Side-chain replacements in a minibinder modelled against adenylyl-sulfate kinase

A tryptophan projects from a helix at one side of the site examined here, on adenylyl-sulfate kinase from Micrococcaceae. Nearby lies the glycine-rich loop that kinases of this family use to hold nucleotide phosphates. The binder was a 67-residue miniprotein. All structures and outcomes below are predictions from a structural model, plausible but never verified by measurement.

Target sequence: MAPDVQSVFLNGTVGSGKTTTGEALHQLLIEDGLSSAMLDLDQLRRVWPAPSTDRFNHELELRNLHAVAGNYREVGVRRFILAGVIERADEVDRYHEALGGGELDVVRLDPLLEIVHTRLRNRHQPDSPELTWHLNRSAELGQILDQAQVDTHVIPLRSETPREVAQVIRTLIGW

Starting binder: MSENLKSAYGITDEEFDKLFEKFLKLYEKKYGPPDDPESREKAYALFQRAFIDGYSDSDSVFFPFDQ

Predicted structure:
Amino acid sequence: MAPDVQSVFLNGTVGSGKTTTGEALHQLLIEDGLSSAMLDLDQLRRVWPAPSTDRFNHELELRNLHAVAGNYREVGVRRFILAGVIERADEVDRYHEALGGGELDVVRLDPLLEIVHTRLRNRHQPDSPELTWHLNRSAELGQILDQAQVDTHVIPLRSETPREVAQVIRTLIGW
Amino acid sequence: MSENLKSAYGITDEEFDKLFEKFLKLYEKKYGPPDDPESREKAYALFQRAFIDGYSDSDSVFFPFDQ
Repeated sequence: MAPDVQSVFLNGTVGSGKTTTGEALHQLLIEDGLSSAMLDLDQLRRVWPAPSTDRFNHELELRNLHAVAGNYREVGVRRFILAGVIERADEVDRYHEALGGGELDVVRLDPLLEIVHTRLRNRHQPDSPELTWHLNRSAELGQILDQAQVDTHVIPLRSETPREVAQVIRTLIGW
Repeated sequence: MSENLKSAYGITDEEFDKLFEKFLKLYEKKYGPPDDPESREKAYALFQRAFIDGYSDSDSVFFPFDQ
């Protein structure tokens, strides 16, 4: 019998720092000599065009995750760090199944909206339709995630570094 | 009862079209109305990228206008 995998899903929207936090957490596990992988789920769906039956490649993402996680388990990976978004409780089970079972913690990174807006202004041209869209949308997305109640843990963020946040996550999930 | 269950990527066509109309008002304010088919496709592509980017930390947004 092989040991079960343990996974953490870093849940959050643009500006939450989930990718940089996930990289920092992976680095902590590497320093501890723990077999692990970090996956930015956006990279598993970045295909154009998307089919009409899977407008944003979500089903493709799940199929790719299943295949990639299987290959990683075969080479001995037992800890997975995922950066993505879960807005619905029924999606948690789908990710759990794609990972091959084991334990799955969903950890929400919840920065102050002011921090999110500062990061958005640094990413986009001033006065662009994209920036205005993101500034308006970010509060709405935060409320959607709050209402979804899918997170095992919620980490409010202010000025913590990615490594500091990763240490909190490691302690919360017992890694 | 039909199920307006929302997810980042499970949005209905009707909900997505309503969001596009909101984005289009922002687009028109900056660039003018996209009256021809090429301009309209560019506006739509820009919206699709903006919509997806709201769920990503990466600077991976691709703008079709640069091609």

In the starting model, the binder's first helix lay against the target's R55, F56, P129 and W133. Its second helix also met F56 and W133, then led into a loop that ran along target residues G15 to T19. Each design was made from, and compared with, the best sequence so far, called the parent sequence. All replacements were in the binder.

Design 1. I11D and D57G were introduced together, both in loops. I11 had no consistent contact with the target, whereas D57 hydrogen-bonded to the target's backbone from G15 to T19 and rested against G17 and K18. The model indicated impaired binding, and the parent sequence was retained. The variant could not be placed reliably. A carboxylate can stand in for phosphate among backbone amides, so its removal was a plausible cause, although the charge added at position 11 may have contributed.

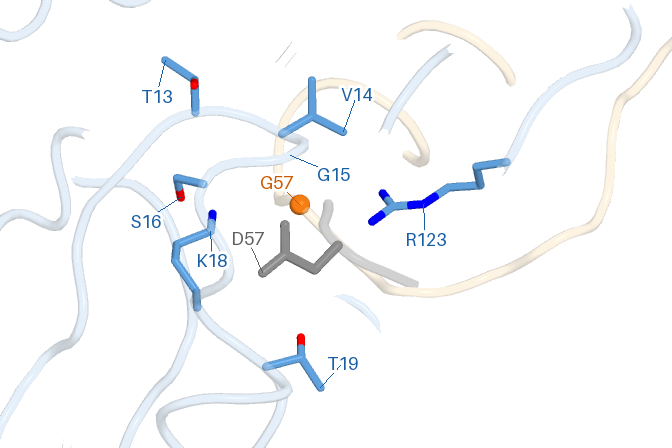
D57G beside target residues T13 to S16, K18, T19 and R123, with the old side chain gray, the new one orange and the target's residues blue. The close-ups each come from a single predicted structure, whose polar contacts are dashed; only those that persist from model to model count as bonds in the text.

Design 2. Y27V and A50W altered one position in each helix. Y27 only grazed the target's P129, and A50 sat against its W133. Binding was expected to be much weaker than that of the parent sequence, and both replacements were discarded. No dependable arrangement of the complex emerged. A bulky indole may not have fitted where a methyl group met W133, and valine is a poor helix former, but the two effects could not be separated.

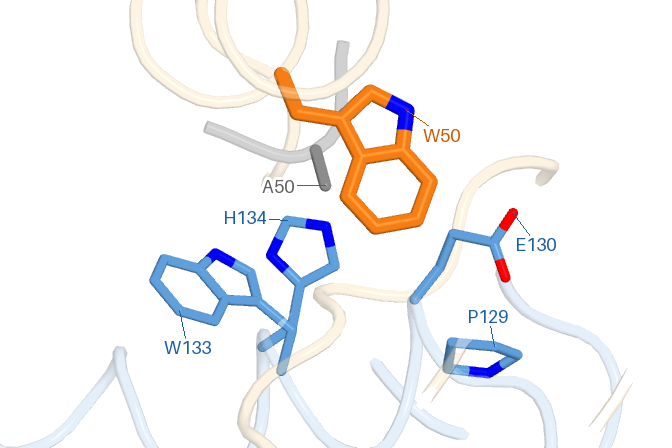
A50W, superposed on the parent's pose, with target residues P129, E130, W133 and H134.

Design 3. F51E replaced a second-helix phenylalanine that lay against the target's F56. Under this replacement, predicted binding was worse, so F51 stayed. The position of the variant on the target was uncertain. Exchanging an aromatic ring for a carboxylate presumably removed useful hydrophobic contact and put a charge where it was costly to bury.

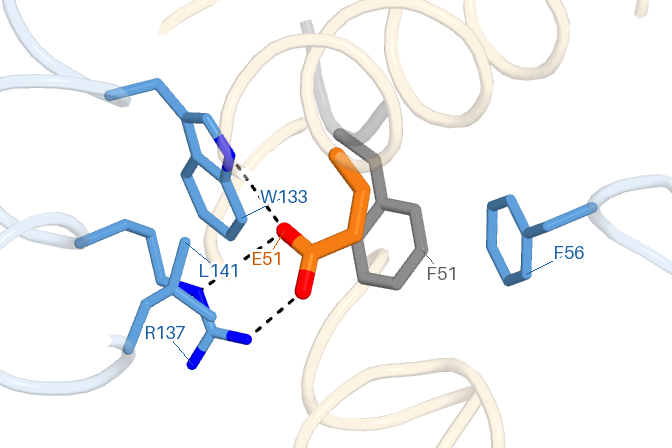
F51E with target residues F56, W133, R137 and L141.

Design 4. A8K and F23Q were combined. A8, in the N-terminal loop, lightly brushed the target's V85 and E87, while F23, in the first helix, lay on its P129 and W133. Set against the parent sequence, the variant was predicted to bind far more weakly and was dropped. The model found no convincing placement for it. Glutamine would cover proline and tryptophan rings less well than phenylalanine, though crowding by the new lysine was also possible.

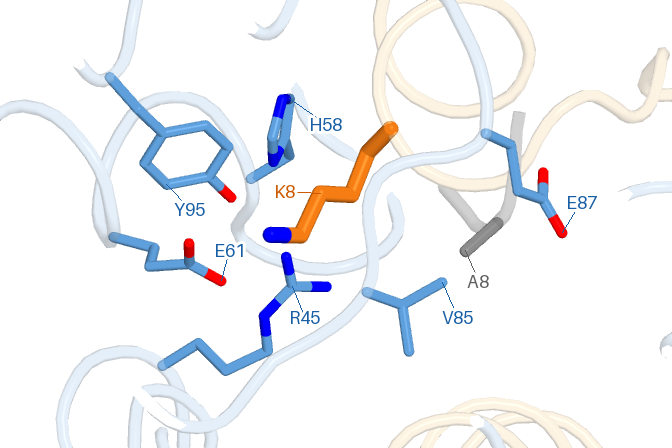
A8K, superposed on the parent's pose, with target residues R45, H58, E61, V85, E87 and Y95.

Design 5. K30T shortened a first-helix side chain that touched the target's P129, and D57F replaced the aspartate held by the target's G15 to T19 backbone. The computed association was much weaker than in the parent sequence, which again stood. No trustworthy binding geometry was obtained. Phenylalanine is large and cannot accept hydrogen bonds from those amides, making it the likelier culprit, but K30T was not examined alone.

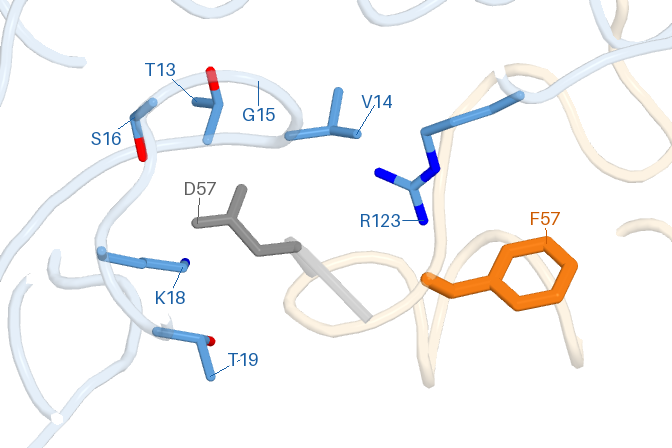
D57F, superposed on the parent's pose, with target residues T13 to S16, K18, T19 and R123.

Design 6. I52E changed a second-helix isoleucine that rested on the target's F56. Computationally, this binder compared very favorably with the parent sequence and took its place. E52 still lay against F56, and the other changes were remote. The binder's L5 now met the target's E140 and Q143, and the backbone of its K6 hydrogen-bonded to the target's R137, while its Y9 left F56. Glutamate may have suited a partly exposed position and let the N-terminal loop settle differently, but the local contacts did not explain so large a gain.

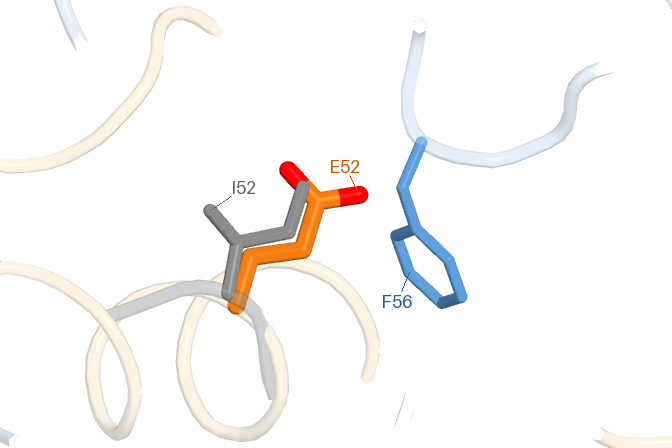
I52E with target residue F56.

Design 7. S7G removed an N-terminal loop side chain that lay against the target's E87. The model indicated improved binding, and this variant, carrying I52E and S7G, became the parent sequence. G7 made only glancing contact with the target's E87, R137 and I144, but the binder's Y9 gained contact with the target's E91. Glycine permits backbone angles that other residues disfavor, which may have helped the loop seat its neighboring side chains.

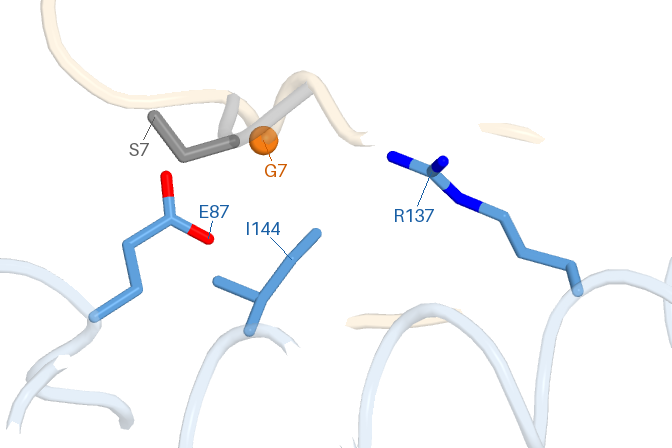
S7G with target residues E87, R137 and I144.

Design 8. K6N replaced the adjacent lysine, whose backbone hydrogen-bonded to the target's R137. The variant was expected to bind much more weakly than the parent sequence and was not kept. The binder shifted, and N6 hydrogen-bonded to the target's R55 instead. The binder's L5 moved from the target's E140 to T53, and its A8 gave up the target's F56 and a backbone hydrogen bond to E87 for contacts with H58 and E91. Asparagine apparently favored a different, less useful path for the loop.

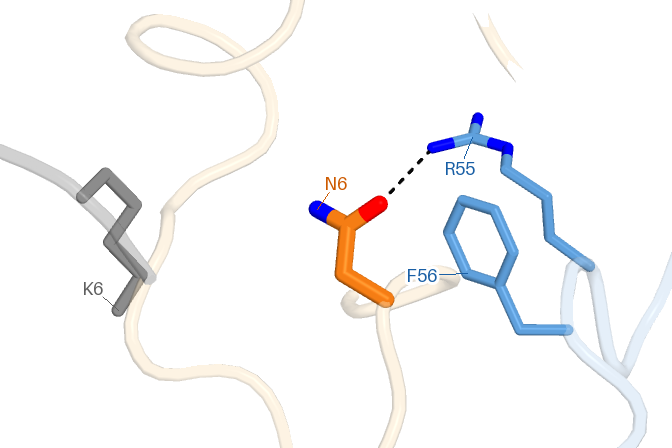
K6N with target residues R55 and F56, the earlier binder superposed on the new pose.

Design 9. G54D added a side chain near the end of the second helix, where glycine formed a backbone-to-backbone hydrogen bond with the target's V14. Under G54D, predicted binding was essentially unaffected, and the parent sequence was left as it was. D54 kept that bond, hydrogen-bonded to the target's W133 and H134, formed a salt bridge with R137 and touched L141. The binder's S56 also settled against the target's D42, while its E52 lost contact with the target's F56. The new polar interactions may only have repaid the cost of stripping water from the carboxylate.

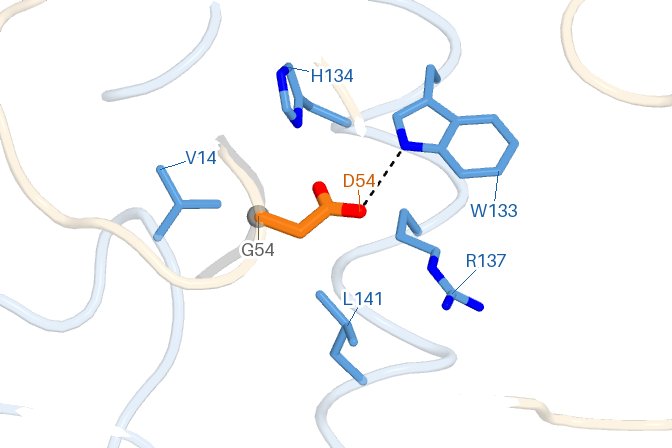
G54D with target residues V14, W133, H134, R137 and L141.

Design 10. F51E was made in the current parent sequence, where F51 only skimmed the target's F56, W133 and R137. Relative to that parent, the variant was predicted to bind far more weakly and was set aside. Yet E51 lay against F56, hydrogen-bonded to W133 and formed a salt bridge with R137. Further contacts appeared elsewhere, although a salt bridge from the binder's K22 to the target's E140 was lost. The contacts alone did not account for the decline. As in design 3, burying a charge in place of a ring was probably costly, and the ring may also have supported the binder's own fold.

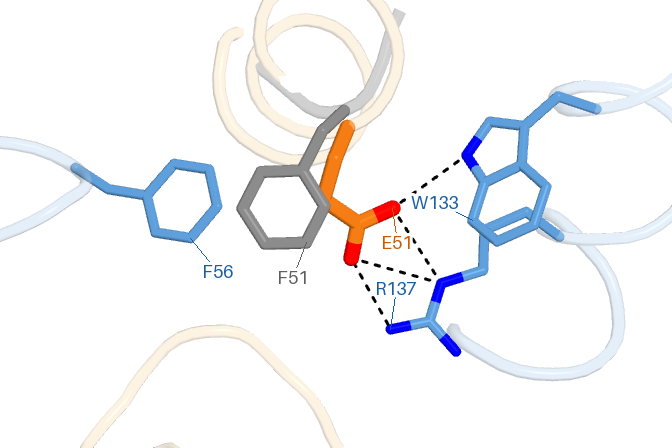
F51E with target residues F56, W133 and R137.

Design 11. F62K replaced a phenylalanine in the C-terminal loop that had no persistent contact with the target. The modelled interaction was much weaker than that of the parent sequence, so F62 was retained. The variant had no well-defined position on the target. Interface contacts offered no explanation, though the ring may have helped organize the loop carrying the binder's D57.

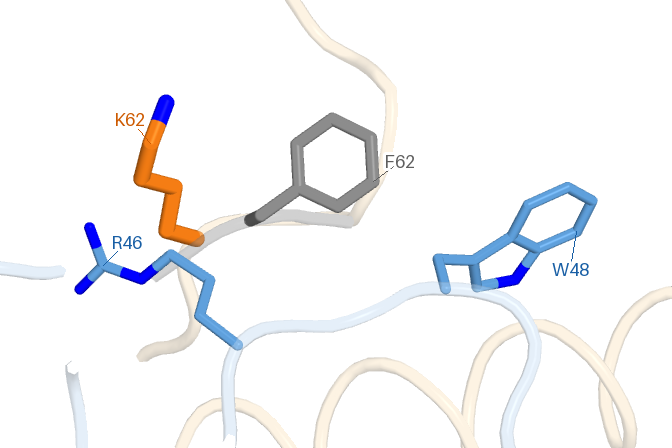
F62K, superposed on the parent's pose, with target residues R46 and W48.

Design 12. K30M removed the charge from the first-helix residue lying against the target's P129. In the computation, this binder compared unfavorably with the parent sequence and was not carried forward. M30 touched both P129 and D127 of the target, while the binder's Y9 lost contact with the target's E91. Lysine already offered a nonpolar stem to the proline, and its charge may have suited the surroundings of the acidic D127 better than methionine did.

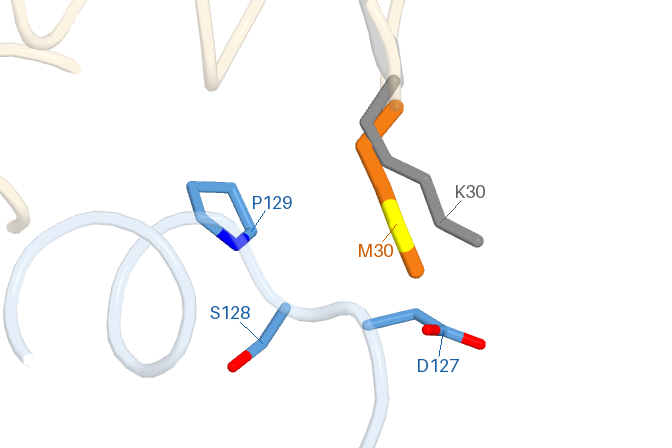
K30M with target residues D127, S128 and P129.

Design 13. L19Q replaced a first-helix leucine that sat on the target's W133. The model indicated severely impaired binding, and leucine was kept. Q19 still touched W133, reached the target's R137 and hydrogen-bonded to W133 and E140. The N-terminal loop gained some contacts, but the binder's L5 left the target's E140, and backbone hydrogen bonds from its K6 and A8 to the target's R137 and E87 disappeared. A polar amide was probably a poor substitute for hydrophobic cover on the indole, and it seemed to disturb the loop as well.

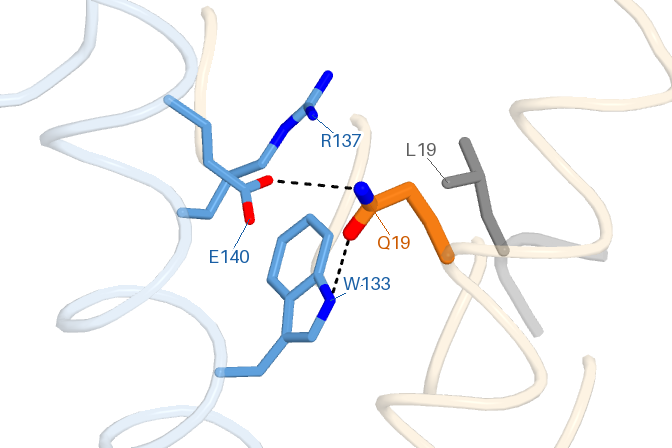
L19Q with target residues W133, R137 and E140.

Design 14. D57E lengthened by one methylene the acidic side chain that hydrogen-bonded to the backbone of the target's G15, G17 and K18. Binding was expected to be weaker than that of the parent sequence, which was retained. E57 still lay against G17 and K18, but now bonded to the backbone of G15 and S16 and to the S16 side chain. With the charge unchanged, the result suggested that aspartate's shorter reach positioned the carboxylate better.

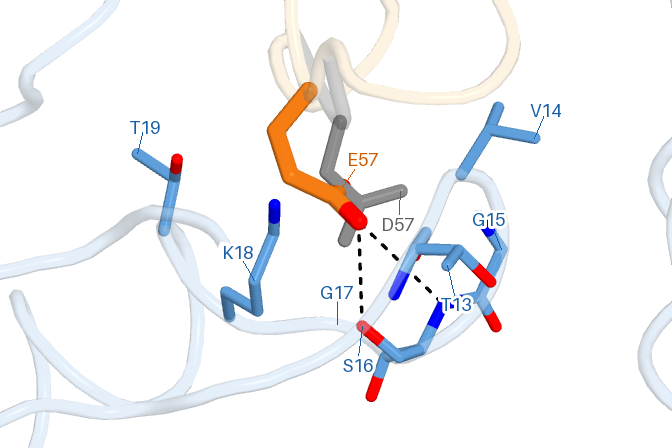
D57E with target residues T13 to T19.

Design 15. G10L and S58R enlarged two loop residues. G10 scarcely reached the target's R88, and the backbone of S58 hydrogen-bonded to its R123. Under the pair, predicted binding was worse, and neither was adopted. L10 rested on R88, and R58 formed a salt bridge with the target's D40. However, the R123 bond was gone, as were the binder's Y9 contact with the target's E91 and its K22 salt bridge to the target's E140. Either larger side chain may have displaced its loop.

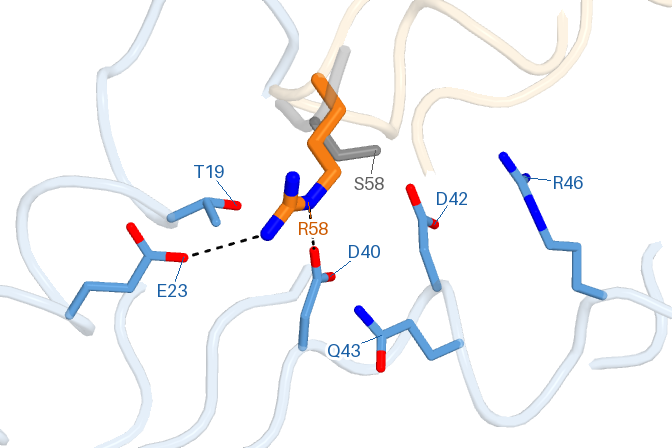
S58R with target residues T19, E23, D40, D42, Q43 and R46.

Design 16. D57G was made alone, removing the side chain bonded to the backbone of the target's G15, G17 and K18. Against the parent sequence, the variant was predicted to bind far more weakly and was rejected. The model could not settle on a placement. With no accompanying replacement, this supported the inference that the aspartate anchored the binder in the glycine-rich loop.

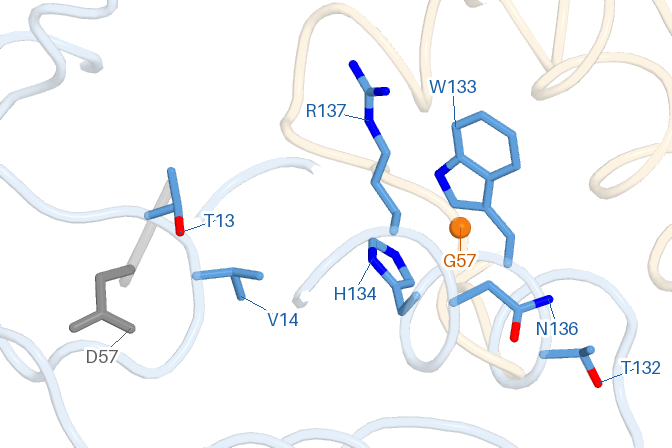
D57G, superposed on the parent's pose, with target residues T13, V14, T132, W133, H134, N136 and R137.

Design 17. P64F replaced a proline near the C terminus that lay against the target's W48. The computed association was much weaker than in the parent sequence, and proline stayed. No reliable model of the complex resulted. Proline both restrains the backbone and stacks compactly on tryptophan, and phenylalanine may have sacrificed that restraint or been too bulky.

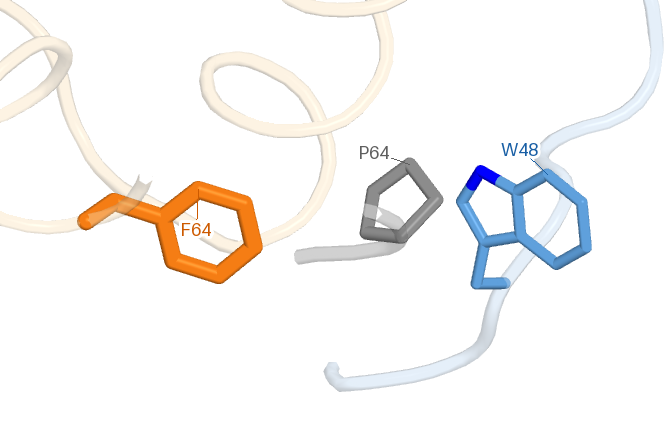
P64F, superposed on the parent's pose, with target residue W48.

Design 18. D53E and G54E changed adjacent residues of the second helix. D53 lightly contacted the target's V14 and H134, and G54 shared a backbone hydrogen bond with V14. Computationally, the variant compared favorably with the parent sequence and replaced it. E53 lay against the target's H134 and hydrogen-bonded to it. E54 kept the V14 bond, hydrogen-bonded to the target's W133, formed a salt bridge with R137 and touched L141. The binder's Y55, S56 and S60 gained contacts with the target's T13, D42 and R46, respectively, while its K22, A50 and Y55 lost those with the target's E140, W133 and L141. Glutamate's reach and helical preference may have helped, but since aspartate at position 54 had made similar contacts without a gain, neither replacement could be credited alone.

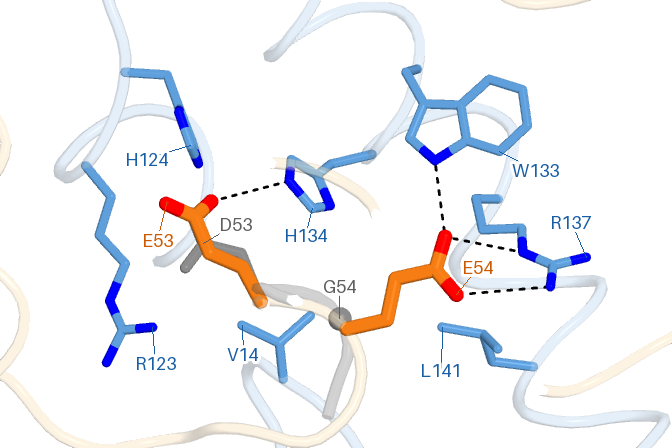
D53E and G54E with target residues V14, R123, H124, W133, H134, R137 and L141.

Design 18 was the best overall. It carried S7G, I52E, D53E and G54E, its interface was modelled with confidence, and it was predicted to bind far better than the starting binder.

Final binder: MSENLKGAYGITDEEFDKLFEKFLKLYEKKYGPPDDPESREKAYALFQRAFEEEYSDSDSVFFPFDQ

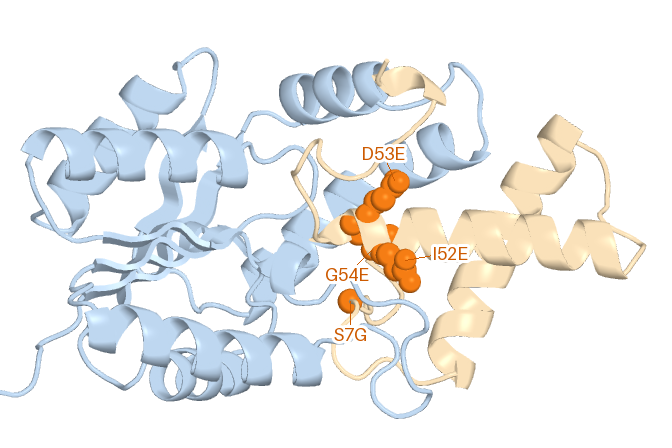
The whole final complex, with the target pale blue, the binder pale orange and the side chains that differ from the start shown as orange spheres.

Taken together, the predictions favored a short carboxylate at binder position 57, set among the backbone amides of the target's glycine-rich loop, with even glutamate faring less well. They favored hydrophobic cover for the target's P129, W133 and F56, supplied by the binder's L19, F23, L26, F47 and F51, although only L19 and F51 were tested singly. Glutamate was favored at binder position 52 and, as a pair, at positions 53 and 54, which faced the target's H134 and R137. In the N-terminal loop, the model preferred lysine at 6 and glycine at 7, with the binder's Y9 reaching the target's E91. It also favored keeping the binder's K30, F62 and P64 despite their modest or absent contacts. The changes to avoid were loss of the aspartate at 57 and polar replacement of L19 or F51, where new hydrogen bonds or salt bridges did not make up for the lost nonpolar side chain in predicted binding.